# Reshaping a helical minibinder against phasin2

The target was phasin2 from Parvularculaceae, a protein associated with polyhydroxybutyrate (PHB) storage granules. Its site was a long helical surface where aromatic and aliphatic side chains mixed with polar ones.

Target sequence: MSAAKKAQEETVDAANDMAKKFEEKMKDYSTQASATMKENMEKMSKGMAEFGEFGKENVEAVVASASTFAKGFEDIATEQANYAKSSMEKSVEQMKTISSAKTPQDFMEAQTDYVRSAFEANISQMNKLSDMWIATAKDCSEPLSRRYTAMVEKVQSFRV

Starting binder, 88 residues forming two helices joined by a loop: KMTKEEIIKALFLIDFEFIELNAEQIVKQNSAFAKVLKEAIKEAKKGKGISFEDILKKMEKIQEEANKKLYKFFDDLFEAKESLLKEL

Backbone model:
């Protein structure tokens, strides 16, 4: 009884330590992804200023689109990191829950329920991330589409 | 003979590996989505038009590939857990 309880506590402590290390890894990913995207957007802004081919309004549209992209990517990276953390916390809680399982049938039912729930959560998360990417793509596209249309109309006015 | 605690630890380690691999897949999917947008913005910077419909089609293809990998991850998870539980 006491030795079994101590062994369970050591197992839970090891699982919590693994979960904490995983959480730090995903937080580092989110931080690095955000920093990389900000650096890329700065390079894109500098490159556009050097080329100046589209005039001021075209540069402003590219800068607006790049800023929207950076914000959207940052939000998405944060959402993924939060989901990864939540997934690990649920796995640790599942480990604690099956501690009271007494029969192979109880183990199998608990594991089947966990896997089903994890599958449904993964599908929901992938749909959420896809929706966030689509919204970001739409918002990035709008200023660029308006400038392209304006350019086409200007060129067509010269054909007269 | 595995103790109850050893079985619980093994099940958690399988879950941990699955969660870690799935997180890596989502990172790759996000990078693929980001690349589609970054390339479209780069082409618009060169004066080309931007097609939201083309962006959507590329993103839908990335999503389909990710869905296939998700199903495989869950098949592998079931298989690993089934193999372990058969030793009870």

Every structure and outcome here reflects a computational model's reading of the interface, not a laboratory measurement.

## Trial 1: E5R, F12Y, N22V

In binder helix 1, Glu5 touched target Ala7 and Gln8, Phe12 sat among target Ala15, Met18, Val92 and Met95, and Asn22 hydrogen-bonded to target Asn122. Predicted affinity was far lower than for the starting design. Tyr12 bonded to the backbone of target Ala15 but packed less widely, and Val22 could not keep the Asn122 bond; either may have hurt.

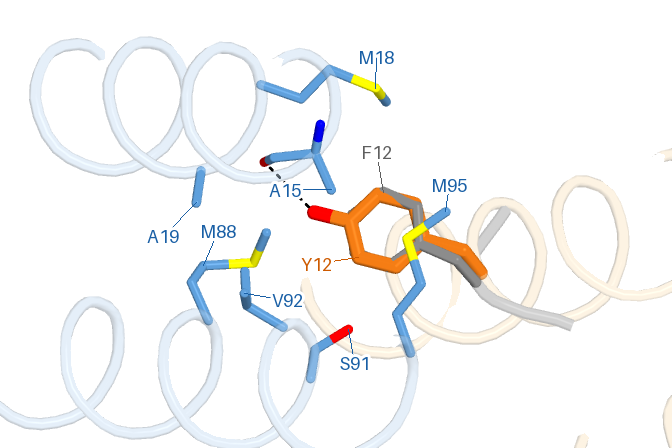
F12Y, with the old side chain gray, the new one orange, and target residues including Ala15 and Met95 blue. Throughout, dashed lines are the polar contacts of just the one model drawn; the text goes by what most predictions agree on, which may be fewer bonds.

## Trial 2: K4W, D15N, I26H

Binder Lys4 bonded to the target backbone at Ser99 and Ala101, while Asp15 met target Tyr114 and Ile26 met target Gln80. The variant ranked far lower. Asn15 and His26 bonded to target Gln111 and Asn122, respectively, perhaps too little to offset the backbone bonds that Trp4 gave up.

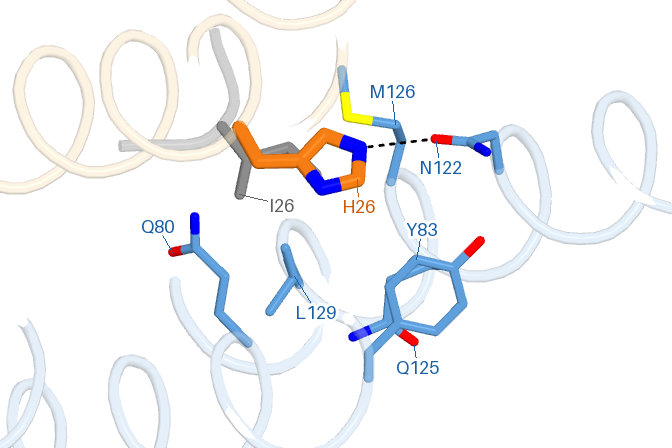
I26H beside target Gln80, Tyr83, Asn122 and Met126.

## Trial 3: N30M, K46Y, L77Y, K81Q

Binder Asn30 bonded to target Gln80 and Trp133, Leu77 and Lys81 rested against target Val115, and Lys46 had no regular partner. The result was a predicted loss. Met30 traded hydrogen bonds for nonpolar packing around target Phe73, and Tyr77 only grazed Val115, suggesting a poor fit.

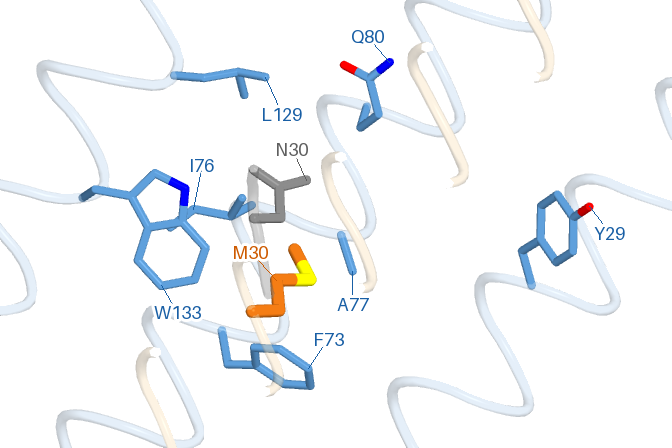
N30M among target Phe73, Ile76, Gln80 and Trp133.

## Trial 4: K4L, F52I, Y71W

Besides Lys4, this trial changed two residues in binder helix 2: Phe52, against target Ala137 and Lys138, and Tyr71, against target Phe119. It was far inferior by the score. Trp71 also reached target Ile123, but Leu4 lost the backbone bonds and the smaller Ile52 met only target Ser141, plausibly loosening both ends.

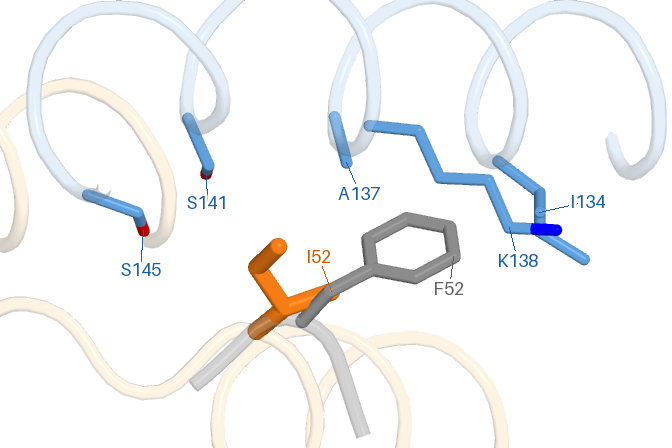
F52I near target Ala137, Lys138 and Ser141.

## Trial 5: F16Y, L37E, K46A, L56M

Binder Leu37 nestled among target Phe69, Trp133, Thr136 and Ala137. Phe16 touched target Phe22, Leu56 touched target Ile134, and Lys46 was free. A much weaker binder was expected, and its placement was unreliable. A charge in Leu37's largely nonpolar pocket was a likely cause.

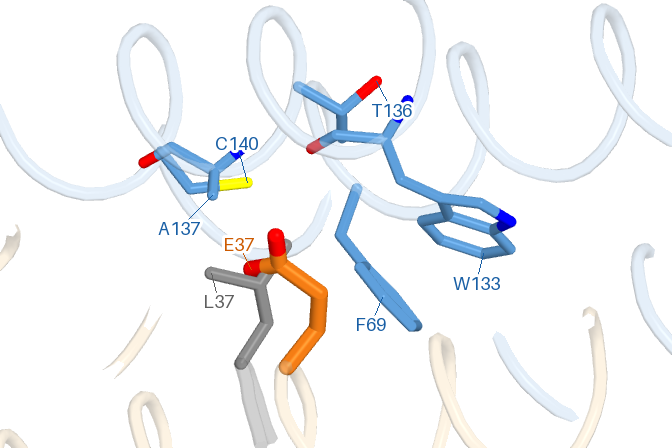
L37E among target Phe69, Trp133 and Ala137.

## Trial 6: I7L, F16W, N22Y, E24D

Binder Ile7 skimmed target Phe107, Phe16 lay against target Met18, Phe22 and Met88, Asn22 held its hydrogen bond, and Glu24 lacked a partner. The predicted loss was large. No dependable structure emerged, though larger rings at binder positions 16 and 22 may have crowded the interface.

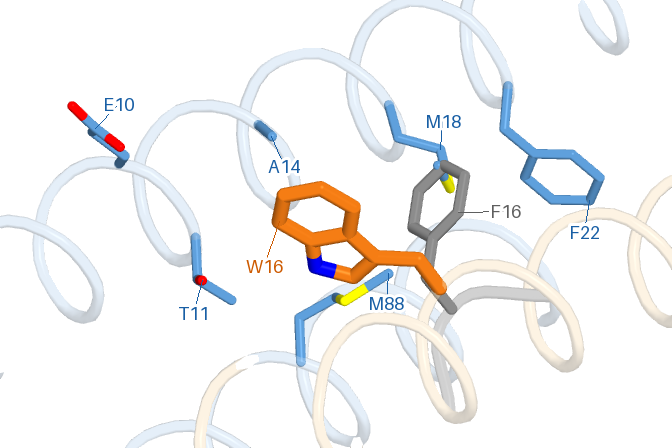
F16W near target Met18, Phe22 and Met88.

## Trial 7: K4R, L11K, F52M, L70I

Binder Lys4 and Phe52 changed alongside Leu11, which touched target Gln111, and Leu70, which spanned target Asn122, Ile123 and Met126. This combination ranked far lower. Arg4 bonded only to target Ser99, Ile70 kept only Met126, and Lys11 moved against target Gln94 and Ile98. Met52 retained its partners, so thinner packing elsewhere or the new charge may have been responsible.

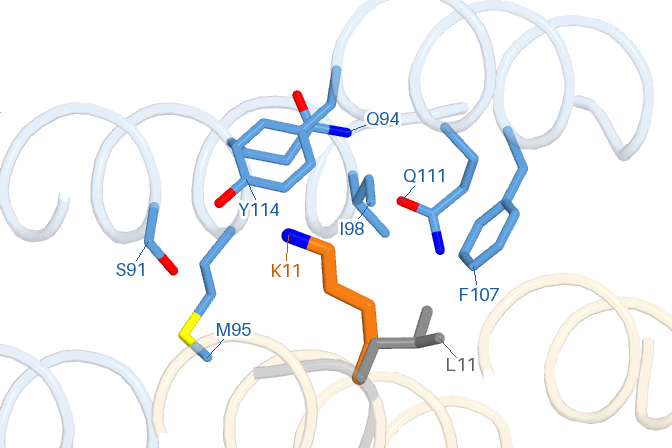
L11K near target Gln94, Ile98 and Gln111.

## Trial 8: N22Q, I41K, K45W, N67W

Along with binder Asn22, the changes replaced Ile41 (against target Met44 and Phe69), Lys45 (against target Met48) and Asn67 (brushing target Met126). Predicted affinity was much lower, and the new contacts were uncertain. Putting lysine between Ile41's hydrophobic partners was one plausible penalty.

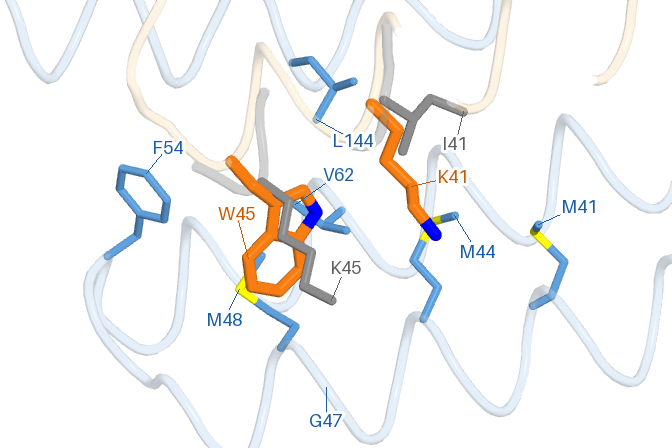
K45W and I41K, laid onto the earlier design's pose, near target Met44, Met48 and Val62.

## Trial 9: L11A, F33S, K45A

Binder Leu11, Phe33 and Lys45 touched target Gln111, Trp133 and Met48, respectively. Shrinking all three brought a predicted gain, and the variant replaced the start as the running best. Ala11 made only light contact, Ser33 stayed on Trp133, and Ala45 added target Val62. Binder Leu37 and Ile41 now reached target Cys140, suggesting that less bulk let the helix settle closer.

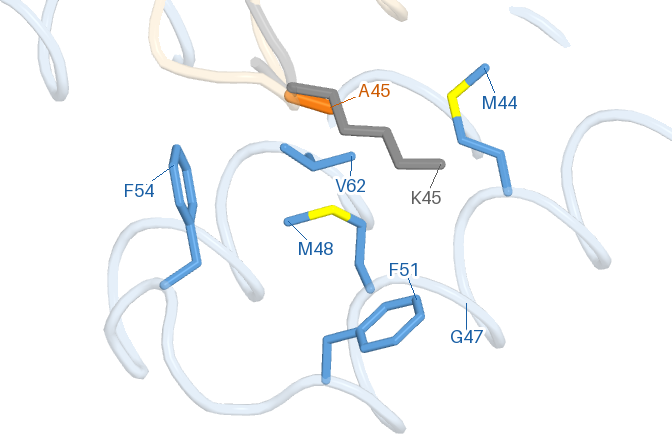
K45A near target Met48 and Val62.

## Trial 10: K9Y, D15F, Q29Y, I50Y

Binder Lys9 and Gln29 grazed target Thr11 and Met126, Asp15 met target Tyr114, and the loop's Ile50 covered target Ser141, Leu144 and Ser145. The variant was far inferior to the new running best by the score. It could not be placed reliably, possibly because the added rings were too bulky.

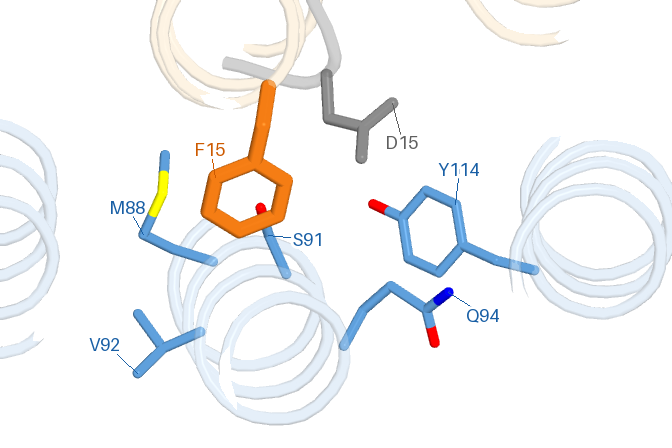
D15F, laid onto the earlier design's pose, near target Ser91 and Tyr114.

## Trial 11: F18L, A44V, F52M

Binder Phe18 had no lasting contact, Ala44 faced target Leu144, and Phe52 lay on target Ala137 and Lys138. A large predicted loss followed, with no trustworthy geometry to explain it. F52M had also appeared in trial 7, but was never tested alone.

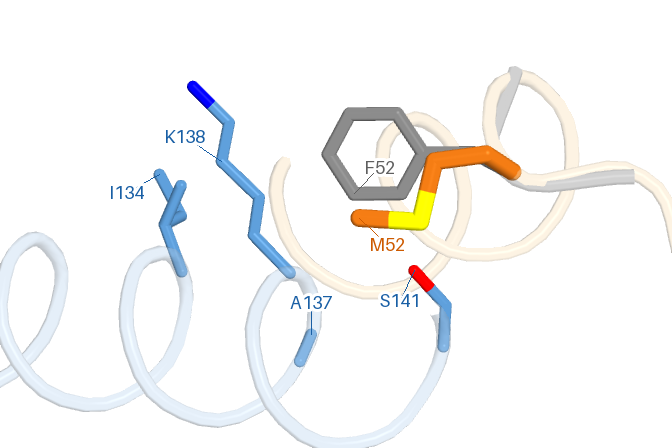
F52M near target Ile134, Ala137 and Lys138.

## Trial 12: S33P, K46L, L56V

Binder Ser33 touched target Trp133, Lys46 brushed target Phe54, and Leu56 met target Ile134. This design was expected to be a much weaker binder. Pro33 and Val56 kept their partners, while Leu46 had none. Proline, lacking a backbone hydrogen-bond donor, probably distorted helix 1.

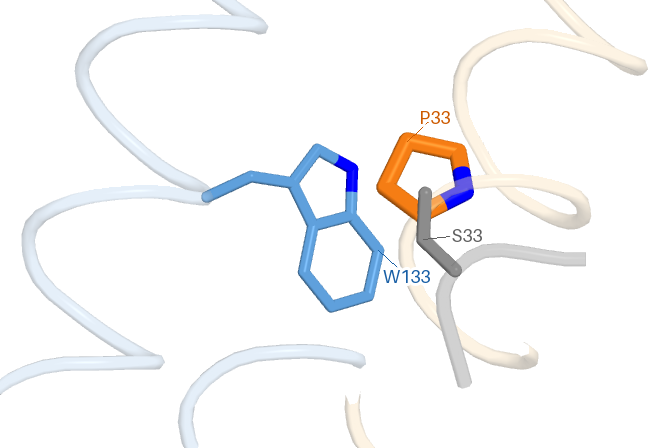
S33P beside target Trp133.

## Trial 13: D15N, F16L, E20Q, Y71K

Binder Asp15 met target Tyr114, Phe16 and Glu20 shared target Phe22, and Tyr71 leaned on target Phe119. The variant ranked lower. Asn15 bonded to target Gln111, but Leu16 and Gln20 left Phe22, and Lys71 scarcely reached Phe119. Weaker aromatic packing along helix 2 may have contributed.

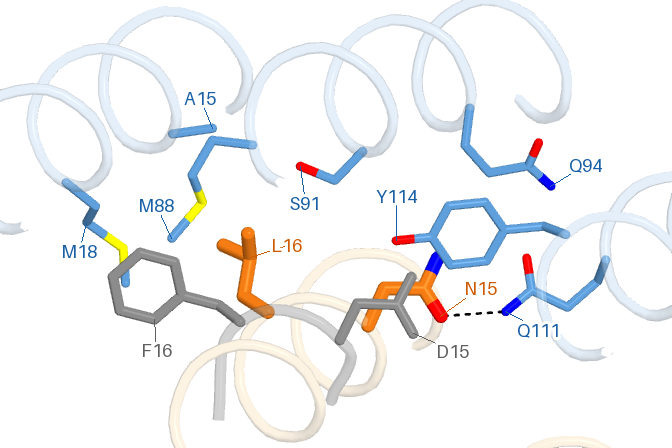
F16L and D15N near target Met18, Met88, Gln111 and Tyr114.

## Trial 14: E5P, I7V, K42I

Binder Glu5 skimmed target Ala4 and Ala7, Ile7 touched target Phe107, and Lys42 brushed target Met44. Predicted affinity was about the same, and the changes were not kept. Pro5 had no steady partner, Val7 held Phe107, and Ile42 settled against Met44. Proline was probably easier to accommodate near the helix's start than at position 33.

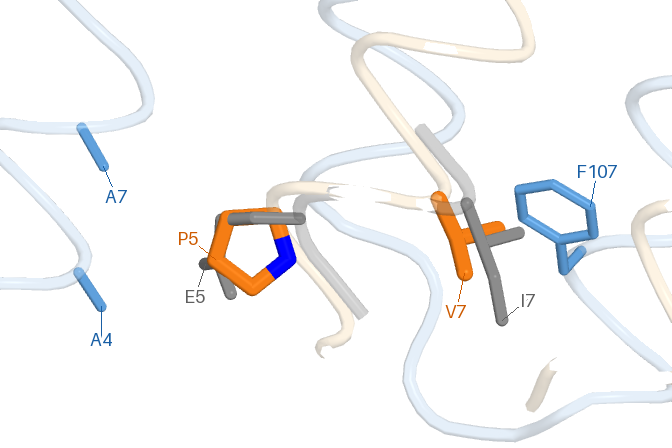
E5P and I7V near target Ala4, Ala7 and Phe107.

## Trial 15: F12M, K38E, A66Y, L77I

Binder Phe12 filled the patch around target Met95, Lys38 lay on target Met41 and Phe69, Ala66 grazed target Met126, and Leu77 met target Val115. The outcome was a predicted loss. Tyr66 and Ile77 packed against the same partners, but Met12 covered less of the target and Glu38 turned to target Asn40, suggesting a cost in hydrophobic contact.

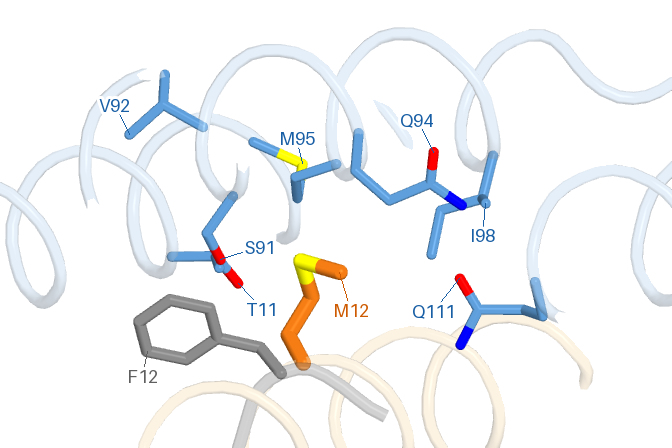
F12M near target Thr11 and Met95.

## Trial 16: F16K, S33A, Q63R

Binder Phe16 lay against target Met18, Phe22 and Met88, Ser33 touched target Trp133, and Gln63 skimmed target Met126, Asn127 and Ser130. The variant ranked about level, so the running best stood. Lys16 disengaged, Ala33 kept Trp133, and Arg63 formed a salt bridge with target Asp131. Either Phe16 was dispensable or the other changes compensated.

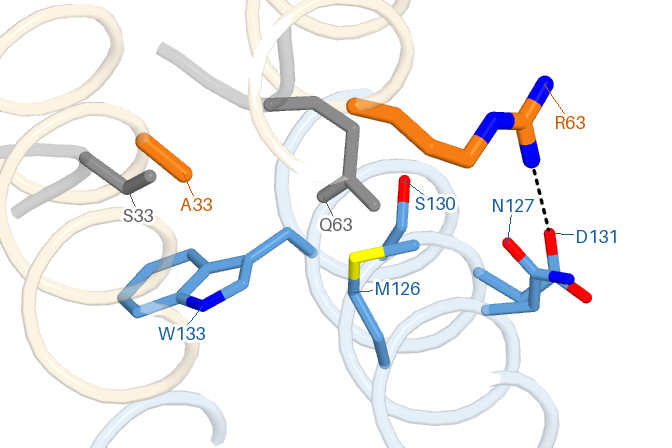
Q63R and S33A near target Ser130, Asp131 and Trp133.

## Trial 17: I8M, I26T, Q63K, N67Q

Binder Ile8 touched target Ile98 and Ser99, Ile26 met target Gln80, and Gln63 and Asn67 lay loosely by target Met126. Predicted affinity was higher, and the changes were kept. The binder shifted, bringing Met8 against target Pro104 and Phe107. Thr26 bonded to target Asn122, Lys63 and Gln67 to target Asn127, and Gln67 also to the backbone of target Ile123. This polar network may have favored the new placement, though no single change could be credited.

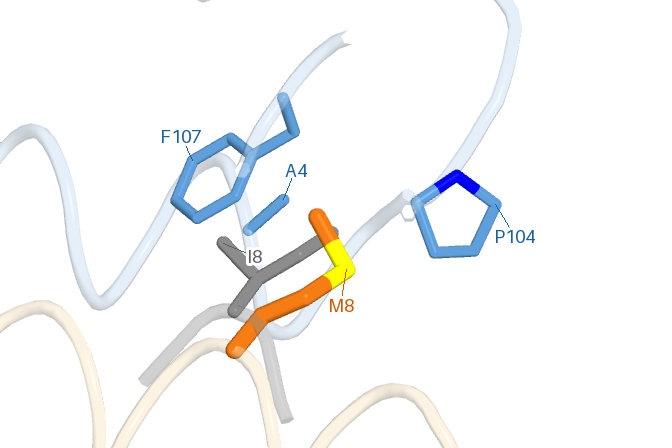
I8M, with the old binder laid onto the new pose, near target Pro104 and Phe107.

## The final design: I8M, L11A, I26T, F33S, K45A, Q63K, N67Q

The overall best combined trials 9 and 17. It ranked far higher than the start, and its interface was predicted with confidence.

Final sequence: KMTKEEIMKAAFLIDFEFIELNAEQTVKQNSASAKVLKEAIKEAAKGKGISFEDILKKMEKIKEEAQKKLYKFFDDLFEAKESLLKEL

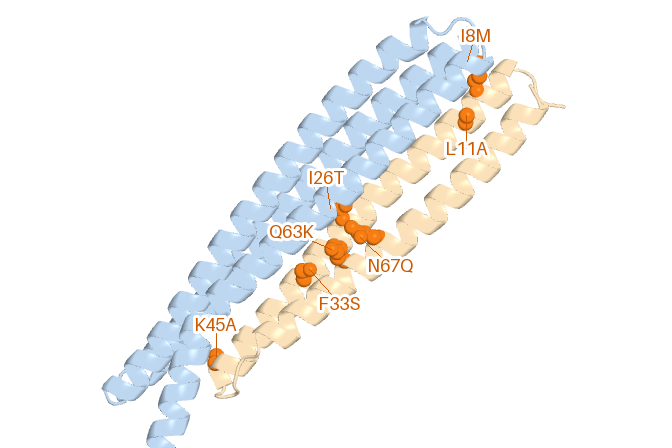
The final complex, with the target pale blue, the binder pale orange, and side chains that differ from the start as orange spheres.

## What this target wants from a binder

The predictions favored a long hydrophobic seam, although changes always came in groups, so each position's role remained an inference. Aliphatic binder Leu37 and Ile41 met target Phe69 and Cys140, while Ala44 and Ile50 met target Leu144. Binder Leu56 and Leu77 covered target Ile134 and Val115. Aromatic binder Phe12, Phe52 and Tyr71 finished against target Phe107, Ala137 and Phe119, respectively, and every variant replacing one of those binder rings ranked lower.

Polar partners were favored within that seam: binder Asn22 and Thr26 for target Asn122, Asn30 for target Trp133, and the long side chains of Lys63 and Gln67 for target Asn127. Small residues suited binder positions 11, 33 and 45, and flexible methionine suited position 8. Replacing binder Asp15 or Lys4 always accompanied predicted losses, although Lys4 was absent from the final interface.

The predictions argued against charges at binder positions 11, 37 and 41, proline in the middle of helix 1, replacing Asn22, and adding several large rings at once.